The target is a ricin B lectin domain-containing protein from Actinomadura.

Target sequence: MRRPSKTGRRAALLTAATACLSLAAGPGATAAEARAAKPGPFYWIISVSSGKALMPYEHSKAAQAPIVQSLQGDYGAQHWKIEGAGNLRVLRNRHSKHCVMASLPAGGLLRQFHCRDYWDQEPNSATRQTWIPSGYDDMWAGKPITWRSYYGGLGCITVYGAAAFNKPCDGSVKQQFRLVHVPGT

Starting minibinder sequence: MSDDDDDAVNAELDRYVNRLEELVHRSGSDTAASDKVIRQVFRFQMQNKTRAAIAYLKAVLAKLE

The predicted pose of the binder on its target:
Amino acid sequence: MRRPSKTGRRAALLTAATACLSLAAGPGATAAEARAAKPGPFYWIISVSSGKALMPYEHSKAAQAPIVQSLQGDYGAQHWKIEGAGNLRVLRNRHSKHCVMASLPAGGLLRQFHCRDYWDQEPNSATRQTWIPSGYDDMWAGKPITWRSYYGGLGCITVYGAAAFNKPCDGSVKQQFRLVHVPGT
Amino acid sequence: MSDDDDDAVNAELDRYVNRLEELVHRSGSDTAASDKVIRQVFRFQMQNKTRAAIAYLKAVLAKLE
């Protein structure tokens, strides 16, 4: 009898790897699942221009809370998981569990919002939460990169003052960021 | 008026933010005081009042200098 997927059609497709767990073969599969259950890796997203880390305003867990830059510290609100496939990335906050979302139209504040598989329900929100790094290898190497919104015309993550925005991509240092790995994650 | 059309004003804001933070760092002062000022700057940015944020920072810096 074929085991159903975990939940729903999207979860069923995502659980193809889980279906292989019917094998009680060796501790290796269990150990791999235990390693996969670890949180992380997590990163600070550091502005090249200011040296500050992106985070939700006041460590907020609220949807729609604005994203700010703040002095780097070891806070879960400053830790981000860089999820996705290839050059299409979602920036999930460790503390709030929300994803960075571009404002529509361009020029507004970045905010966090519920991370969604948006292709089925809210494709506008999903594409506004999807970011394209200017260089995939540079991104993982912790070199300066830009974050361009996958939603066309919304521009790049940009910092001024305390705030973060999505503004037309201009190559300026205000639009350059580095991933810095959070030790132990 | 959109702040997207006035990148020069945003750059000016950054210069004043940097000056404040440099003064606090040099003085060895508690960053809690600068945090309060920076939170007020952000509140102006939320309201699209970047020039008010600059004016506020100028007043704060005048008292610190």

Every structure and every effect of a mutation described here is inferred from computer prediction, not measured.

Arg39, on the binder's second helix, only grazes the target's Tyr57 and Glu58. Does Arg39 to Leu improve complementarity at the interface?

No, predicted binding worsens, and the starting design remains the current lead. The mutant has no reliable placement on the target. Arginine's positive charge may be useful near Glu58 even without close contact.

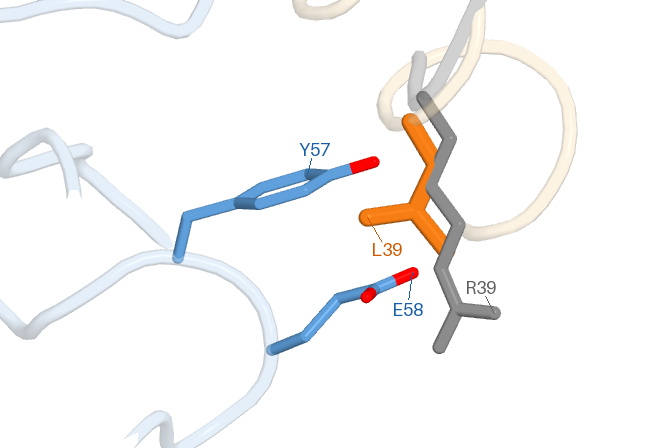
Arg39 to Leu near the target's Tyr57 and Glu58, with the old side chain in gray, the new one in orange and target residues in blue. Here and below, any dashes link polar atoms that lie close in one sampled model; the text goes by what most predictions agree on, which may be fewer bonds.

Ala11, on the binder's first helix, lightly touches the target's Tyr160. Would you expect Ala11 to Asp to destabilise the complex?

No, the complex is predicted to be stabilised, and this mutant becomes the current lead. Asp11 brushes both Tyr160 and the target's Lys174. No salt bridge appears, but a negative charge near that lysine plausibly adds attraction.

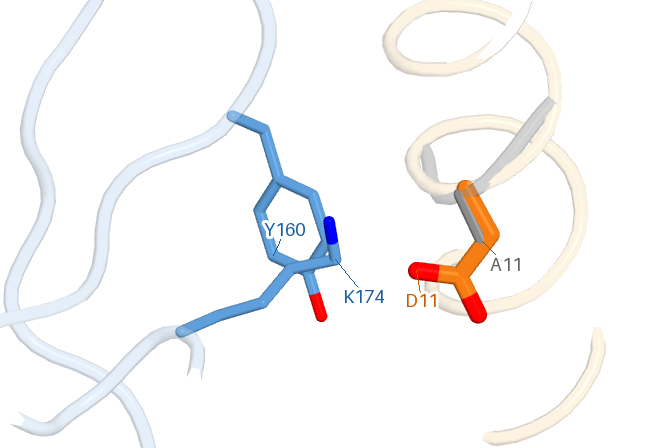
Ala11 to Asp, with the target's Tyr160 and Lys174.

The binder's Phe42, on the second helix, packs against the target's Tyr57, Pro66, Val68, Ala162 and Ala163. Weaker or stronger: the binder with Phe42 to Ala?

Stronger, by prediction, so the mutation is carried forward. Ala42 keeps only the Tyr57 contact, but the binder's Met46 now reaches Tyr57 and Pro66. The ring may have held the helix away from the surface, with a small residue letting its neighbour settle in.

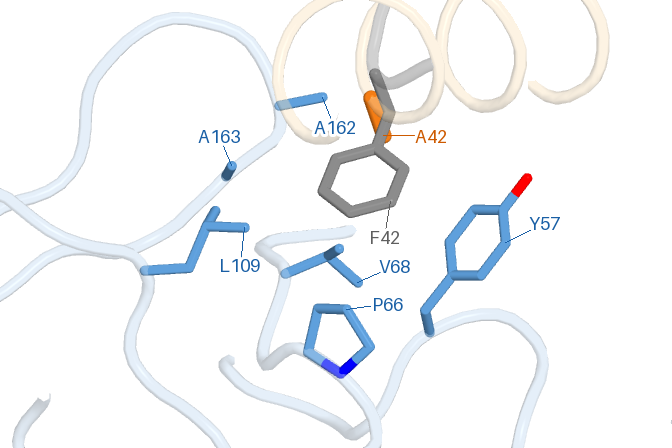
Phe42 to Ala, with the target's Tyr57, Pro66, Val68, Leu109, Ala162 and Ala163.

Asp7, on the binder's first helix, skims the target's Lys167 and in the starting design lay close to its Asp170. Would Asp7 to Arg be considered an affinity-maturing change?

Yes, predicted affinity rises, and Arg7 joins the current lead. It makes light contact with the target's Tyr160 and Asp170. Reversing the charge probably turns repulsion from Asp170 into attraction.

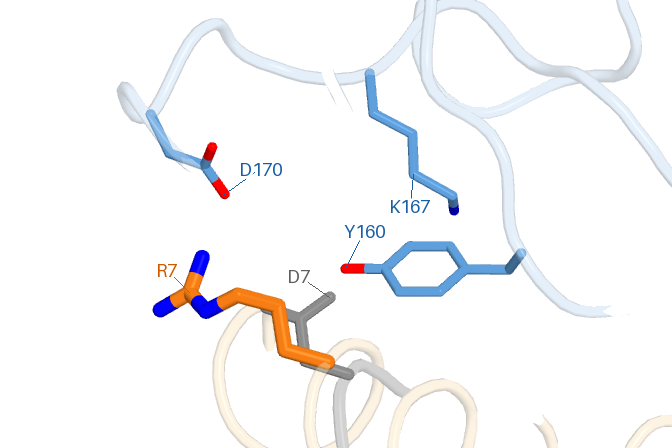
Asp7 to Arg, with the target's Tyr160, Lys167 and Asp170.

Ile38, on the binder's second helix, just reaches the target's Ala162. Does Ile38 to Met make for a better fit?

Yes, modelled binding improves, and this mutant takes over as the current lead. Met38 packs against Ala162. Methionine is longer and more flexible than isoleucine, which likely lets it close the gap to this small nonpolar loop residue.

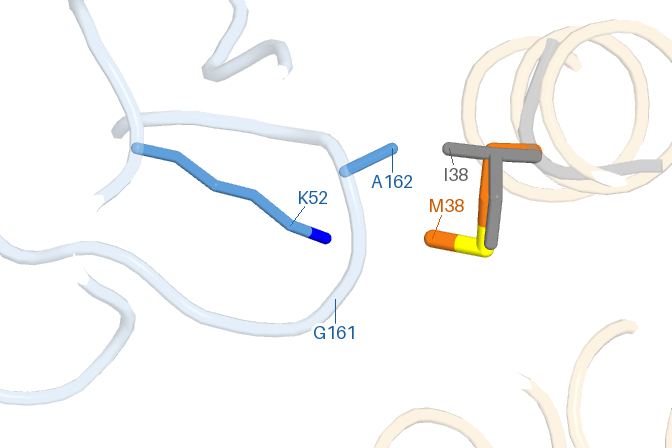
Ile38 to Met, with the target's Lys52, Gly161 and Ala162.

The binder's Met46, on the second helix, rests on the target's Tyr57, Pro66 and Leu109. Would you expect Met46 to Leu to destabilise the complex?

No, predicted stability stays about the same, and the current lead keeps methionine. Leu46 covers the same three residues, although the binder's Ala42 and Arg43 lose their contacts with Tyr57. This hydrophobic patch seems to accept either shape.

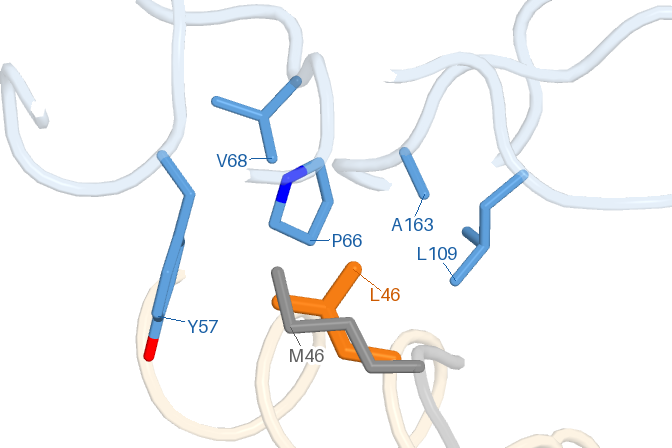
Met46 to Leu, with the target's Tyr57, Pro66, Val68, Leu109 and Ala163.

In the current lead, the binder's Arg7 now forms a salt bridge with the target's Asp170. Weaker or stronger: the binder with Arg7 to Gln?

Weaker, the prediction says, so arginine stays. Gln7 merely brushes the target's Tyr160. Elsewhere the binder's Arg39 gains packing and a backbone hydrogen bond with the target's Tyr57, and its Val41 meets the target's Ala162, but these apparently do not repay the lost bridge. Both aspartate and glutamine fare worse than arginine, suggesting that positive charge matters here.

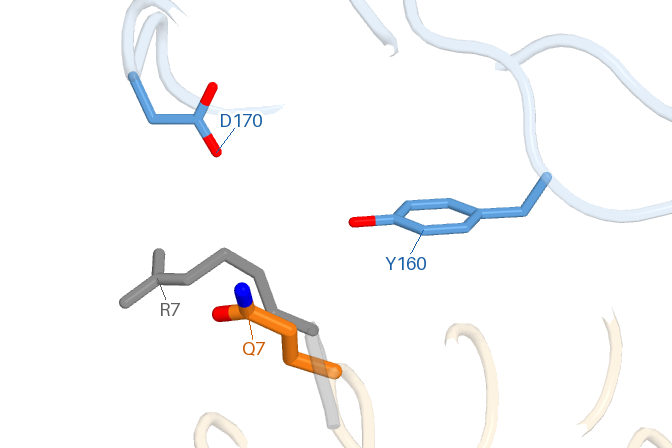
Arg7 to Gln, with the target's Tyr160 and Asp170.

Glu21, on the binder's first helix, makes a salt bridge with the target's Lys52. Would Glu21 to Leu count as affinity maturation?

No, it erodes predicted affinity severely and is dropped. The mutant cannot be docked with confidence. Leucine offers the lysine no countercharge, so the bridge may be an anchor for this part of the helix.

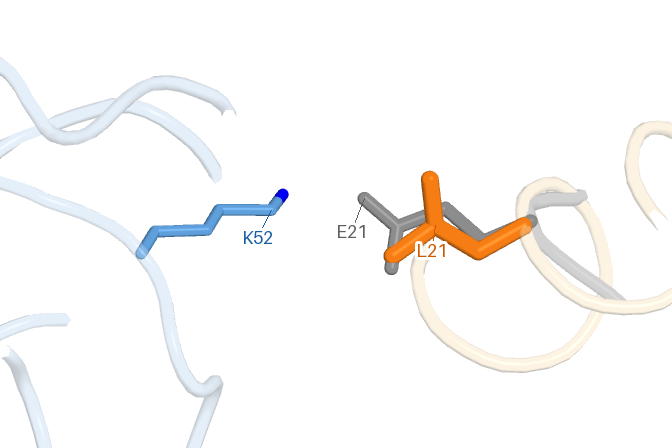
Glu21 to Leu, overlaid on the earlier design's pose, with the target's Lys52.

Asn10, on the binder's first helix, lies against the target's Tyr160. Does Asn10 to Phe improve complementarity?

No, computed binding worsens, and Asn10 is retained. Phe10 packs against Tyr160 and also the target's Lys167, while the salt bridge between that lysine and the binder's Asp6 disappears. The ring seems to crowd out a charge pair worth more than the added packing.

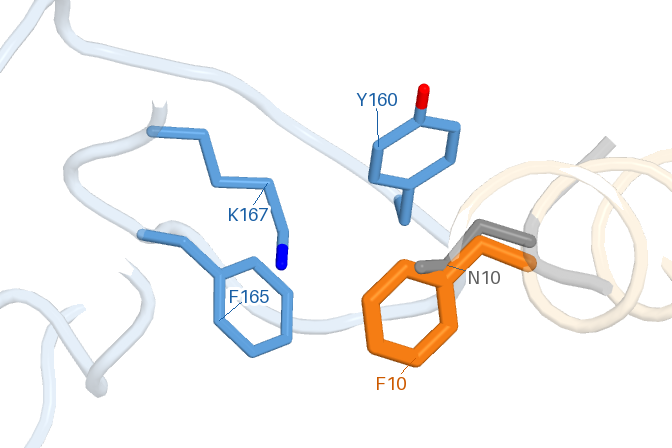
Asn10 to Phe, with the target's Tyr160, Phe165 and Lys167.

Would you expect Asn10 to Tyr, at that same binder position against the target's Tyr160, to destabilise the complex?

Yes, the predicted complex is greatly destabilised, and the current lead stands. Tyr10 also presses on Tyr160 and Lys167, and again the binder's Asp6 loses its bridge. Both results suggest too little room for a ring, though the contacts do not explain why tyrosine costs more.

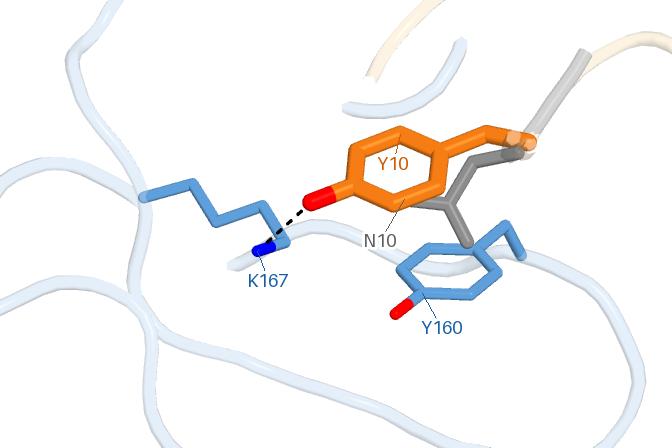
Asn10 to Tyr, with the target's Tyr160 and Lys167.

The binder's Glu21 still pairs with the target's Lys52. Weaker or stronger: the binder with Glu21 to Ile?

Much weaker in the prediction, so glutamate stays. As with leucine, no trustworthy binding arrangement emerges. Two differently shaped hydrophobic residues giving the same result points to the missing charge as the likely cause.

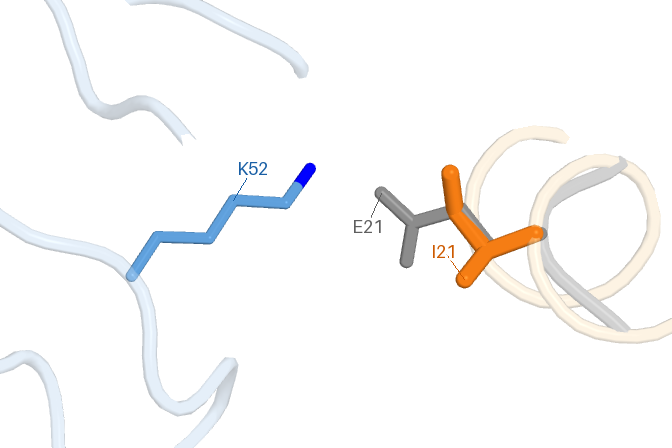
Glu21 to Ile, overlaid on the earlier design's pose, with the target's Lys52.

The binder's Arg39 still has only glancing contact with the target's Tyr57 and Glu58. Would Arg39 to Ile be an affinity-maturing change?

No, predicted affinity falls sharply, and the mutation is discarded. Ile39 does pack against Tyr57, so closer contact alone is not enough. Leucine and isoleucine both remove a positive charge near Glu58, which may be the common cause, though such faint original contacts leave this uncertain.

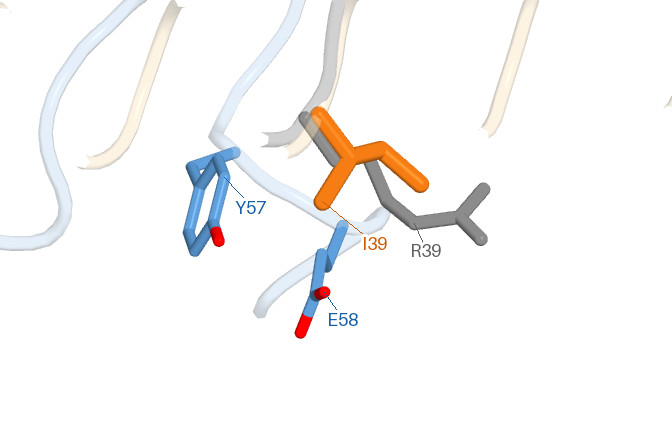
Arg39 to Ile, with the target's Tyr57 and Glu58.

Arg43, on the binder's second helix, hydrogen-bonds to the target's Tyr57. Does Arg43 to Met improve the match between the surfaces?

No, predicted binding is essentially unchanged, and the current lead keeps arginine. Met43 packs against Tyr57 instead. Tyrosine has both polar and nonpolar parts, so one kind of contact may simply stand in for the other.

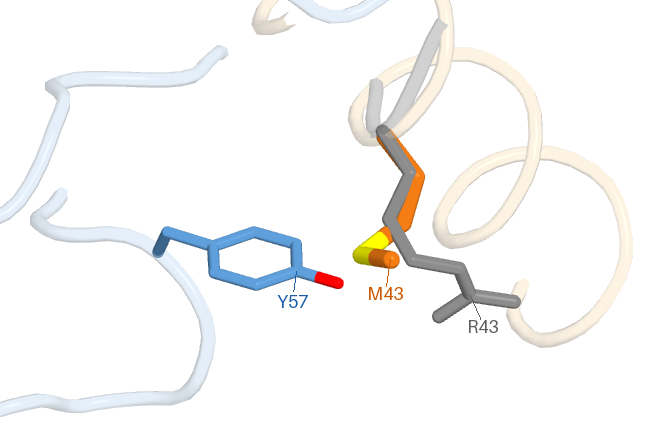
Arg43 to Met, with the target's Tyr57.

Leu13, on the binder's first helix, sits on the target's Gly161. Would you expect Leu13 to Phe to destabilise the complex?

Yes, modelled stability drops steeply, and leucine is kept. Phe13 contacts the target's Tyr160 as well as Gly161, but the bridge from the binder's Asp6 to the target's Lys167 is lost. With the helix lying directly over a glycine backbone, a bulkier side chain probably shifts it out of position.

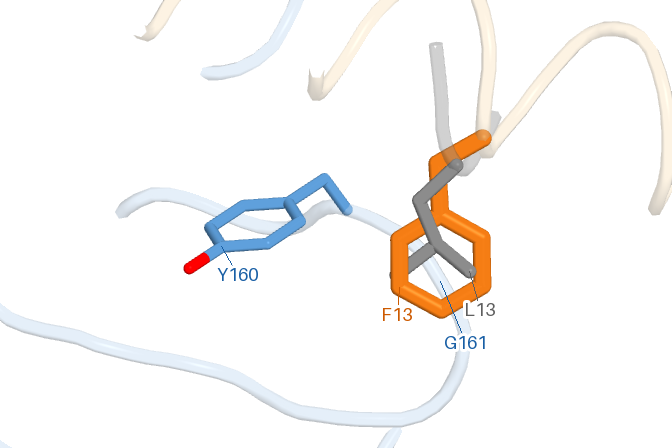
Leu13 to Phe, with the target's Tyr160 and Gly161.

Gln45, on the binder's second helix, hydrogen-bonds to the backbone of the target's Tyr160, Ala162 and Ala163, and packs against its Gly161 and Ala163. Weaker or stronger: the binder with Gln45 to Leu?

Far weaker, as computed, so Gln45 remains. The prediction no longer places the binder with confidence. Glutamine's amide can both donate and accept hydrogen bonds, while leucine's side chain can do neither, which likely leaves this stretch of backbone without partners.

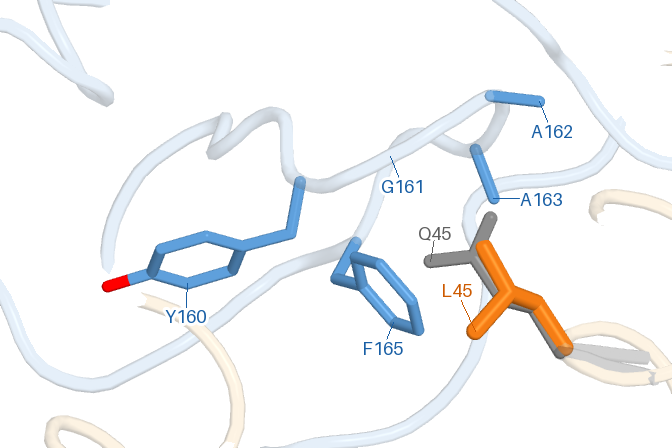
Gln45 to Leu, overlaid on the earlier design's pose, with the target's Tyr160, Gly161, Ala162, Ala163 and Phe165.

The binder's Met46 still spans the target's Tyr57, Pro66 and Leu109. Would Met46 to Ile mature affinity?

No, predicted affinity stays roughly flat, and methionine is retained. Ile46 holds Tyr57 and Pro66 but not Leu109, and the binder's Arg43 loses its hydrogen bond to Tyr57. Together with the leucine mutant, this suggests that hydrophobic character matters more here than exact shape.

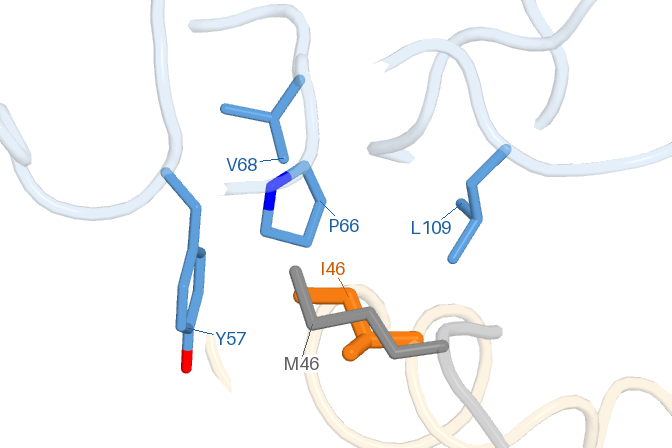
Met46 to Ile, with the target's Tyr57, Pro66, Val68 and Leu109.

Asp3, near the start of the binder's first helix, hardly touches the target's Pro168. Does Asp3 to Gln improve complementarity?

No, predicted binding is about the same, and the mutation is not adopted. Gln3 packs against Pro168, but a contact at the edge of the interface probably contributes little.

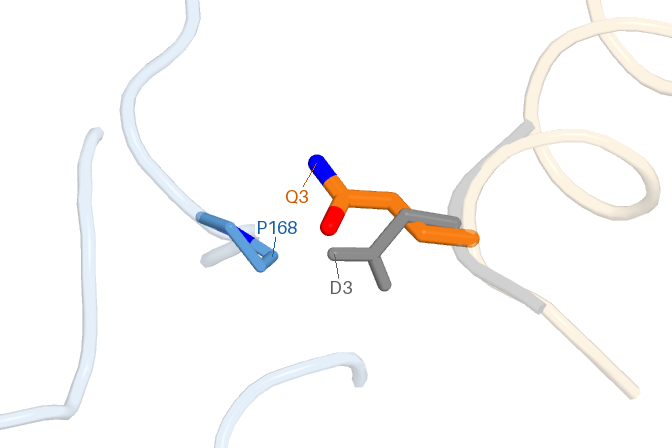
Asp3 to Gln, with the target's Pro168.

The best design overall combines Asp7 to Arg, Ala11 to Asp, Ile38 to Met and Phe42 to Ala. It is predicted to bind far better than the starting design, with a confidently modelled interface.

Final sequence: MSDDDDRAVNDELDRYVNRLEELVHRSGSDTAASDKVMRQVARFQMQNKTRAAIAYLKAVLAKLE

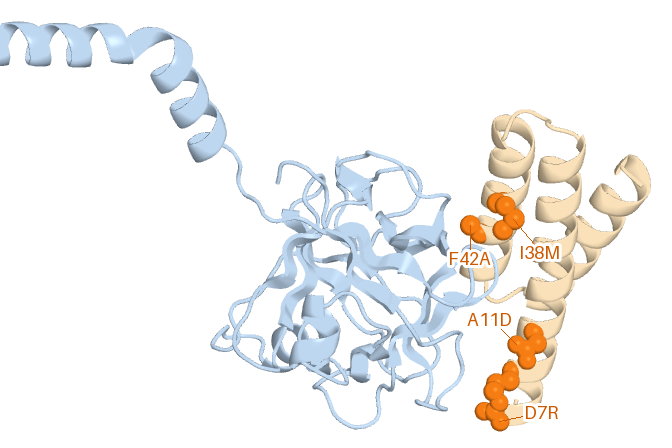
The whole final complex, with the target in pale blue, the binder in pale orange and the side chains that differ from the start as orange spheres.

What does this target want from a binder?

The predictions favor a close fit around the target's Tyr160 to Ala163, supported by matched charges. The binder's Gln45 supplies an amide for that backbone, and its Asp14, never mutated, hydrogen-bonds to the target's Gly161 and pairs with its Lys174. The other favored charges on the binder are Glu21 opposite Lys52, Arg7 opposite Asp170, Asp6 opposite Lys167, Asp11 near Lys174 and Arg39 near Glu58.

For packing, they favor a long, flexible side chain at binder position 38, a small one at 42, and methionine, leucine or isoleucine at 46, over the target's Tyr57 and Pro66. Positions 3 and 43 tolerate the alternatives tried. They disfavor aromatic rings at binder positions 10, 13 and 42, a negative or neutral residue at 7, and hydrophobic replacements for Glu21, Arg39 or Gln45.